Researcher: Which surface of the target does the binder cover?

Modeller: A strand and neighbouring helices of a dTTP/UTP pyrophosphatase from Caldisericota. Every structure and outcome here is computed, and none is measured.

Researcher: The target sequence is: MKLILASTSPRRIEMLNKWNFDFDYLHPLFKEISHDGNPVQTAVLNAYGKAKSLQKDYYKSIIIGLDTIVEIDGEIIGKPENKKHHKIILKKLSGKTHRVASGIAILYKEAFLIDYVVTYVAFREILNVEIEDYISSNEGLDKAGGYAAQGIGSSFIKSIDGPLDNVLGTPVFAIREGLYKINRVQKNMRGAI

The starting binder, a nanobody numbered sequentially along its chain, is: QVQLQESGGGLVQAGGSLRLSCTTSGFTGNILVYSWFRQAPGEEREFVGAILGDGGSTYYADSVKGRFTISRDNAKNTFYLQMNSLKTEDTAVYYCAAPRLSRRLITAAEEYDYWGQGTQVTVSS

Predicted structure:
């Protein structure tokens, strides 16, 4: 049974490897959508679209689609486009609580599972000099929200409420639980024998 | 008080079309999927199709692909099952359903928490 991650994100690949997943990864053929004010719906729809985009060619594989959305005050926060935008992002997050929402879709033949994970991350007040130093480090450029929770950006975090792995890059526990469920249904549907 | 209510069932000739409606109320929070199931006499409920989010993504059982279409009208809190090219084997009671919790197998009836009362569709030859 071959497992395919519909993502080329280095962090997602790294985290799945650390959990000893045996998988291939492929770039999804899907244009992401945004639905302001509803990060869970956005994340789930994107996760589904990514997994579905590979299913025609990989129907006999288990395909995992993922999407992670950072949201604060009704605004979805993407990746930094440049240093000026990166500063704007960090100023928006400073001293406030934001949501990290991941959508999960797992497809295998006719089986179709969705899930989501939400984690709330509170930032302390961040000084302008700290923001400038962080931008100069080039950390967080590839992440929604513009920061890495495990790196230098960990010093911005006042508290985390919810699953930690979701904030660190990938909701690996929820993925594993979803795979267990898909695998049990596949065994039952085959009738065995 | 979550409620789902089907309407639009009836008698139709093979090759014909019919549109079912499901009106939803009392939902709050993160209901991410609405689905149609059907049940012929003496059989288990069978997945027909699902619509995710506010209407952009759909998924269908192989037996109805290309013939059935699910859509949603968010302003009316209603989603629809458009059934075209009907066959006698499509005769069943049709149910709309929604799950309450996350981590759900969308195609499995036992994963759904909220059900309508059903509407009969009869396809005559």
């Amino acid at each position: 049974m071959k497992l395919i991650l519909a993502s080329t994100s280095p962090r997602r690949i790294e985290m799945l490897n650390k959990w000893n997943f045996d998988f291939d990864y492929l770039h999804p053929l899907f244009k992401e959508i945004s639905h302001d004010g509803n990060p869970v719906q956005t994340a789930v729809l994107n996760a589904y679209g990514k997994a579905k985009s590979l299913q025609k060619d990989y129907y006999k594989s288990i395909i995992i689609g993922l999407d992670t959305i950072v949201e604060i005050d009704g605004e979805i926060i993407g990746k930094p486009e440049n240093k000026k935008h990166h500063k704007i992002i960090l100023k928006k997050l400073s001293g406030k609580t934001h949501r990290v929402a991941s959508g999960i879709a797992i497809l295998y033949k006719e089986a179709f599972l969705i899930d989501y994970v939400v984690t709330y991350v509170a930032f302390r007040e961040i000084l302008n000099v700290e923001i400038e130093d962080y931008i100069s480090s080039n950390e967080g450029l590839d992440k929604a929200g513009g920061y890495a929770a495990q790196g230098i950006g960990s010093s911005f975090i006042k508290s985390i409420d919810g699953p930690l792995d979701n904030v660190l890059g990938t909701p690996v526990f929820a993925i594993r639980e979803g795979l267990y469920k898909i695998n049990r249904v596949q065994k039952n549907m085959r009738g065995a024998i | 008080q979550v409620q789902l209510q089907e309407s639009g069932g009836g008698l139709v000739q093979a090759g014909g079309s019919l549109r079912l409606s499901c009106t939803t109320s009392g939902f709050t929070g993160n209901i991410l999927v609405y689905s149609w199931f059907r049940q012929a006499p003496g059989e288990e409920r069978e997945f027909v199709g699902a619509i995710l989010g506010d209407g952009g993504s759909t998924y269908y059982a192989d037996s109805v692909k290309g013939r059935f279409t699910i859509s949603r009208d968010n302003a009316k809190n209603t989603f629809y099952l458009q059934m075209n090219s009907l066959k006698t084997e499509d005769t069943a009671v049709y149910y709309c359903a929604a799950p309450r919790l996350s981590r759900r197998l969308i195609t499995a009836a036992e994963e759904y928490d909220y059900w309508g009362q059903g509407t009969q569709v009869t396809v005559s030859s």

Each trial is compared with the reference, the best design so far. Does S102M, in CDR3, make a better binder?

Modeller: No, it is predicted to be poorer. The serine hydrogen-bonds to target Asp115 and rests against Tyr116. Methionine has no hydroxyl and only grazes the strand, which may explain the loss.

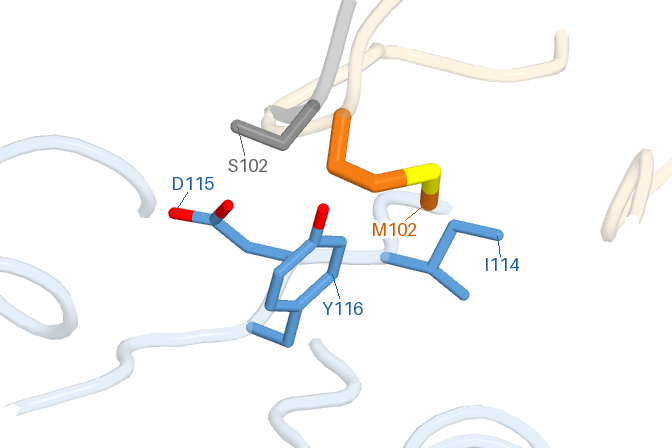
S102M beside target Ile114, Asp115 and Tyr116, with the old side chain gray, the new one orange and target residues blue. Dashes in these pictures mark polar contacts in a single prediction; the description keeps to bonds found in a majority of the models.

Researcher: Does G53M, in CDR2, help or hurt?

Modeller: It helps in the predictions and becomes the reference. Methionine, like glycine, only brushes target Leu45, so the benefit may be indirect. Amid other gains and losses, binder Tyr59 picks up target Gln55 and Leu107.

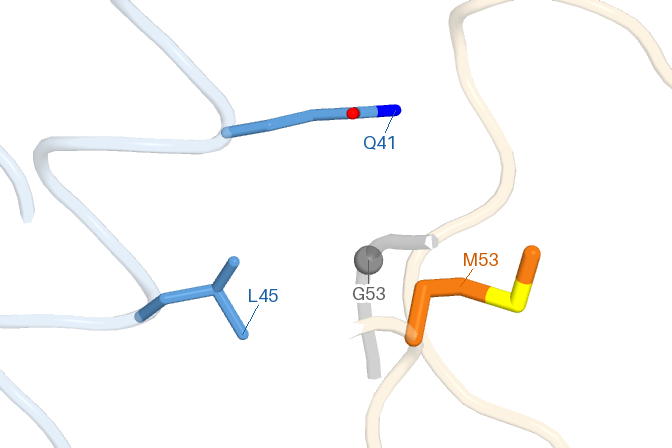
G53M near target Gln41 and Leu45.

Researcher: Are D54N, R103A and A108L together likely to gain or lose affinity?

Modeller: A large loss is predicted. Alanine gives up the arginine's salt bridge with target Asp115 and its packing against Glu177. Binder position 54 shifts from target Leu45 to Gln41, and the new leucine reaches target Val185. No single replacement can be blamed.

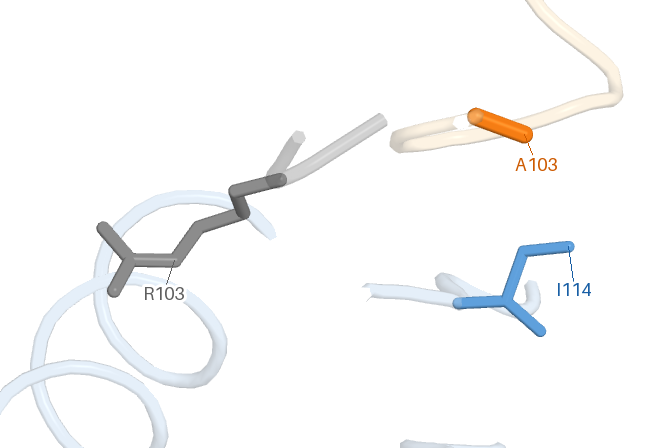
R103A near target Ile114, with the old binder laid onto the new pose.

Researcher: Is R103N alone better than the reference?

Modeller: No, it is modelled as poorer. Asparagine keeps a backbone hydrogen bond to target Asp115 and adds one to Lys181, but being neutral, it forfeits the salt bridge, a plausible cost in this setting.

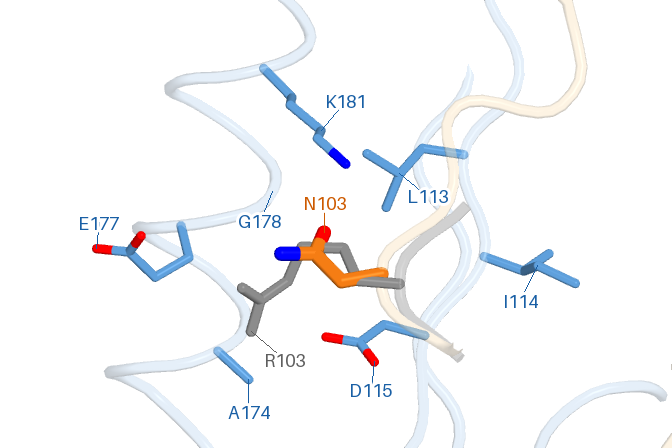
R103N with target Asp115, Glu177 and Lys181.

Researcher: Does L105V help or hurt?

Modeller: Neither, by the predictions, so leucine stays. Both side chains lie against target Leu113 and Val185. Valine adds target Lys181 and Ile182, perhaps offset by binder Thr58 losing its backbone hydrogen bond to target Tyr48.

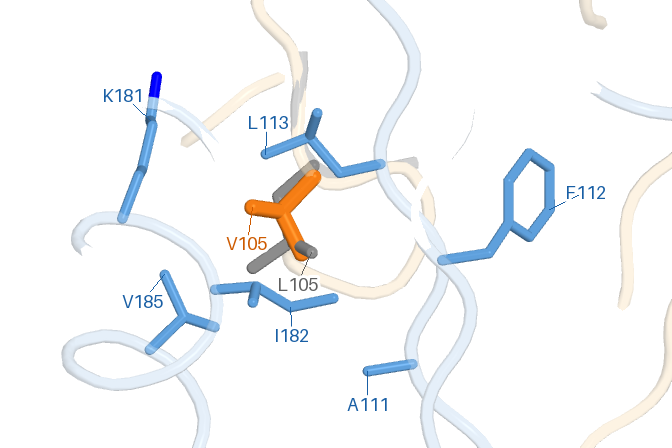
L105V among target Leu113, Lys181, Ile182 and Val185.

Researcher: Would combining S102P, R103N and L105I raise or lower affinity?

Modeller: A gain is expected, and all three enter the reference. Proline packs against target Asp115 and Tyr116, which the serine by now only skims. Asparagine loses the salt bridge but pairs its backbone with target Ile114, while isoleucine adds target Lys181 and Ile182. Proline may stiffen the loop in a shape that suits asparagine, though this trial cannot separate their contributions.

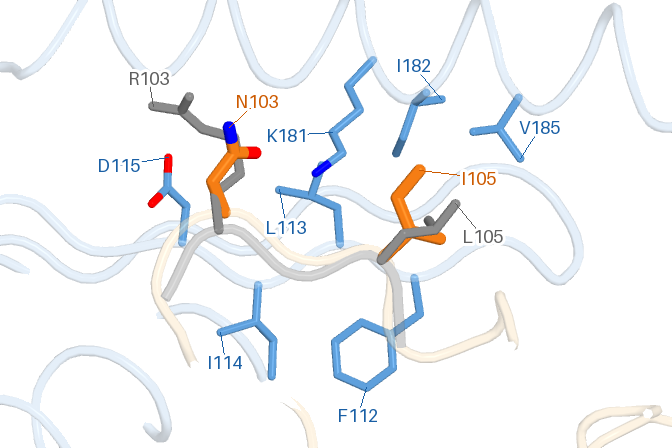
R103N and L105I beside target Ile114, Asp115, Lys181 and Ile182.

Researcher: Does R104V give a better binder?

Modeller: No, a far poorer one is predicted. Valine keeps the backbone hydrogen bond with target Ile114 and removes a positive charge near Lys181, so its own contacts don't explain the drop. Elsewhere, hydrogen bonds to target Gln55 and Phe112 disappear.

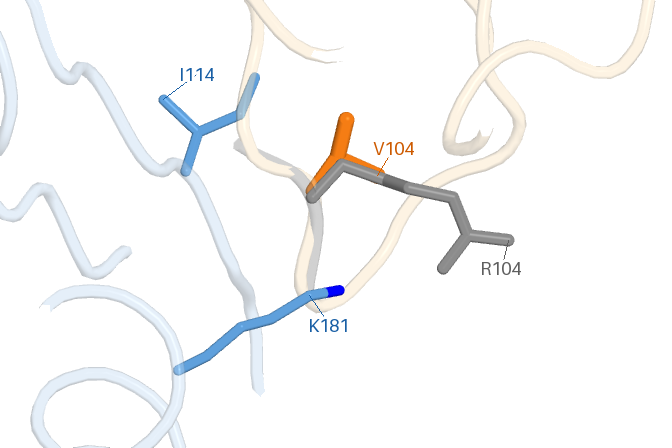
R104V beside target Ile114 and Lys181.

Researcher: Is I105V a help or a hindrance?

Modeller: A predicted help, and it is carried forward. Valine keeps target Leu113, Lys181 and Val185 but releases Ile182, while binder Thr107 gains target Ala111. Since valine only ties with leucine in the earlier loop, its value may depend on its neighbours.

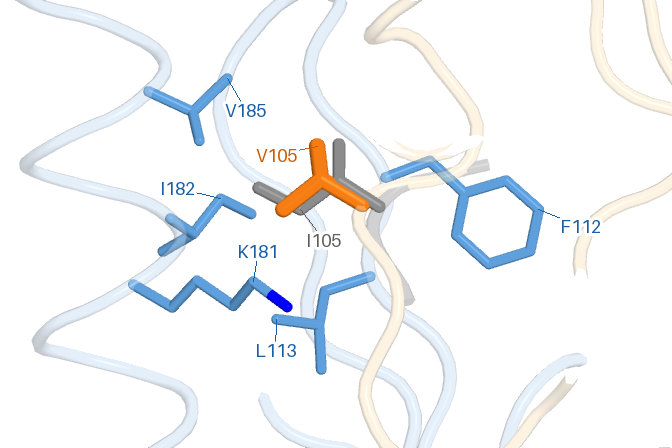
I105V among target Leu113, Lys181, Ile182 and Val185.

Researcher: Should E111W gain or lose affinity?

Modeller: It is expected to lose a great deal. The glutamate forms a salt bridge with target Lys181, which uncharged tryptophan cannot supply. That is a likely cause, but the modelled pose is too uncertain to describe new contacts.

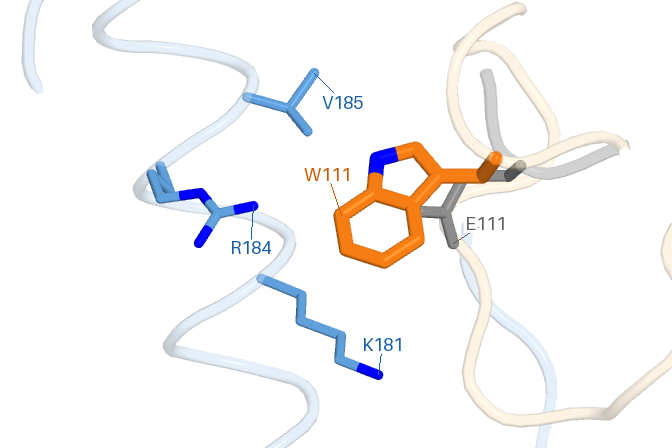
E111W near target Lys181, Arg184 and Val185.

Researcher: Do S57L, P102N and R104M together improve on the reference?

Modeller: No, predicted binding is far weaker. Leucine keeps the serine's contact with target Tyr48, but asparagine loses the proline's packing, and methionine loses the arginine's backbone pairing with target Ile114. CDR3 may sit less well along the strand, though no replacement is isolated.

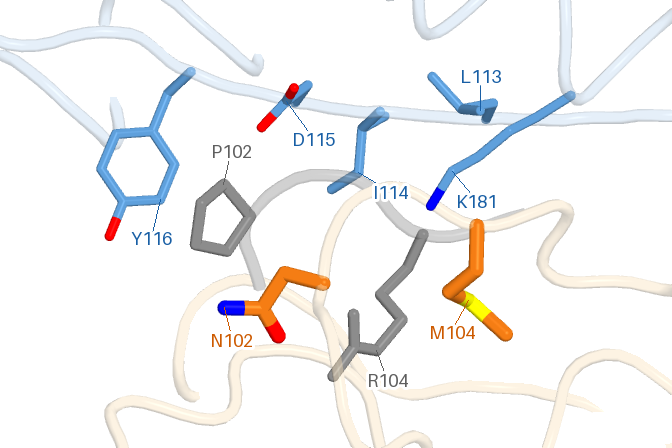
R104M and P102N beside target Ile114, Asp115 and Tyr116.

Researcher: Does M53S help or hurt?

Modeller: Neither, as modelled, so methionine remains. Serine turns a glancing contact with target Gln41 into a hydrogen bond, which may do little more than replace one with water.

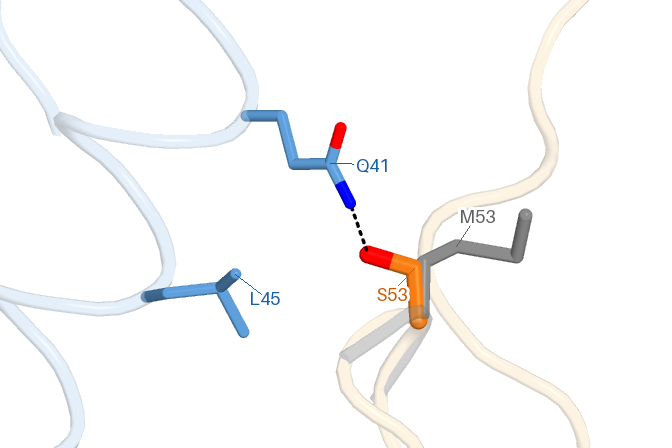
M53S near target Gln41 and Leu45.

Researcher: Is Y59G, in CDR2, likely to gain or lose affinity?

Modeller: It is predicted to gain, and joins the reference. The tyrosine packs widely, including against target Tyr48, Lys52 and Phe112, and hydrogen-bonds to Gln55 and the backbone of Lys109 and Glu110. Glycine keeps almost none of this. However, binder framework Phe47 now meets target Phe112, binder Val105 regains target Ile182, and binder Thr107 hydrogen-bonds to target Gln186. Removing the ring may let the nanobody settle differently.

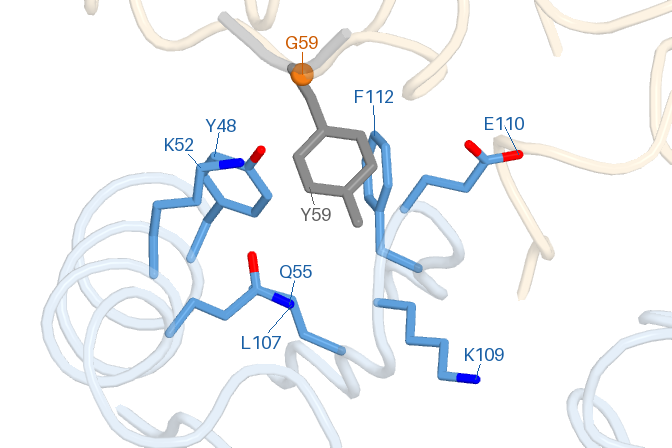
Y59G beside target Tyr48, Lys52, Gln55 and Phe112.

Researcher: Is the S57H version a better binder?

Modeller: No, the predictions put them on par, and serine stays. Histidine keeps target Tyr48 and also reaches Phe30 and Leu45, but the wider contact brings no evident benefit.

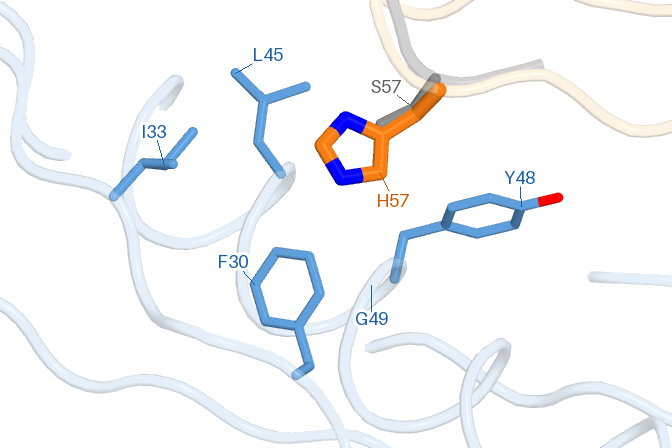
S57H near target Phe30, Leu45 and Tyr48.

Researcher: Does T58F help or hurt?

Modeller: It hurts predicted binding. Phenylalanine lies against target Tyr48, Phe112 and Ile114, but the threonine's backbone hydrogen bond to Tyr48 goes. Binder Leu52 and Ser57 also leave that tyrosine, suggesting that the bulky ring displaces its neighbours.

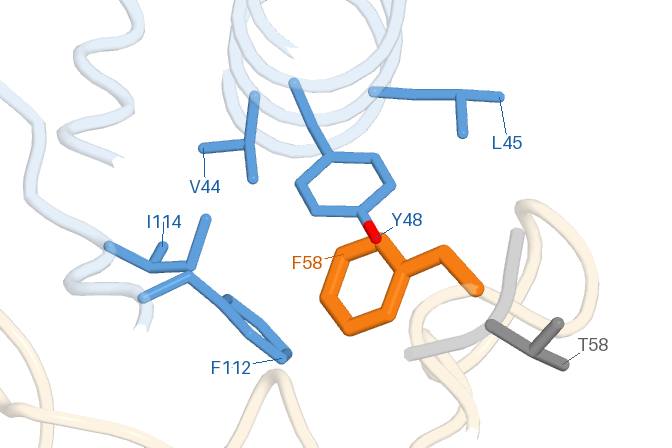
T58F among target Tyr48, Phe112 and Ile114.

Researcher: Would T107N raise or lower affinity?

Modeller: Probably neither: computed affinity holds, and threonine is retained. Asparagine keeps the packing with target Ala111 and the hydrogen bond to Gln186, but loses both kinds of contact with Phe112, apparently at little cost.

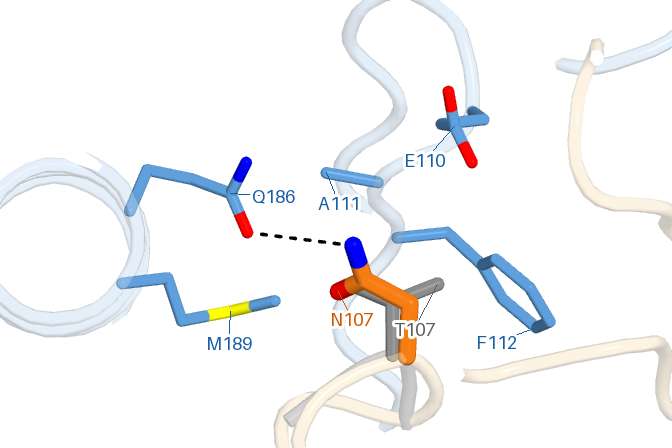
T107N beside target Ala111, Phe112 and Gln186.

Researcher: Which design is best overall?

Modeller: The one carrying G53M, Y59G, S102P, R103N and L105V. It is predicted to bind far better than the start, with a confidently modelled interface. Its sequence is: QVQLQESGGGLVQAGGSLRLSCTTSGFTGNILVYSWFRQAPGEEREFVGAILMDGGSTGYADSVKGRFTISRDNAKNTFYLQMNSLKTEDTAVYYCAAPRLPNRVITAAEEYDYWGQGTQVTVSS

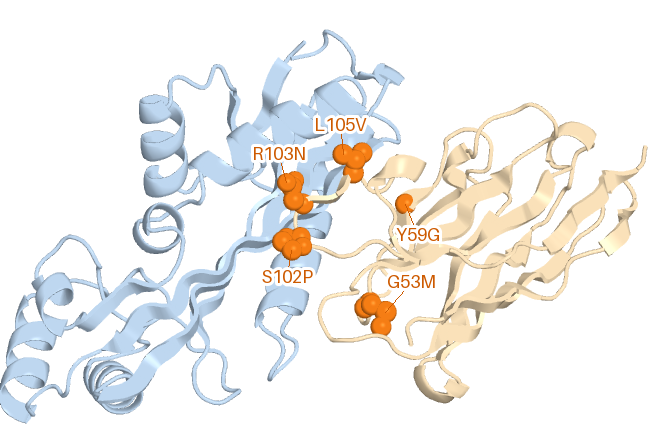
The final complex, with the target pale blue, the binder pale orange and side chains that differ from the start as orange spheres.

Researcher: What does this target want from a binder?

Modeller: The predictions favor a CDR3 running along the target's strand, with binder Asn103, Arg104 and Ile106 pairing their backbones with target Ile114 and Phe112. They favor a compact hydrophobic valine at binder position 105, against target Leu113, Ile182 and Val185, and glutamate at binder position 111, opposite target Lys181. Binder Pro102 and Asn103 are supported only as part of a combination.

In CDR2, they favor methionine or serine at 53 and glycine at 59, with binder Leu52, Ser57 and Thr58 gathered around target Tyr48. They disfavor methionine at binder position 102, phenylalanine at 58 and tryptophan at 111. They also argue for keeping binder Arg104 despite the nearby positive charge, since both designs lacking it fare far worse.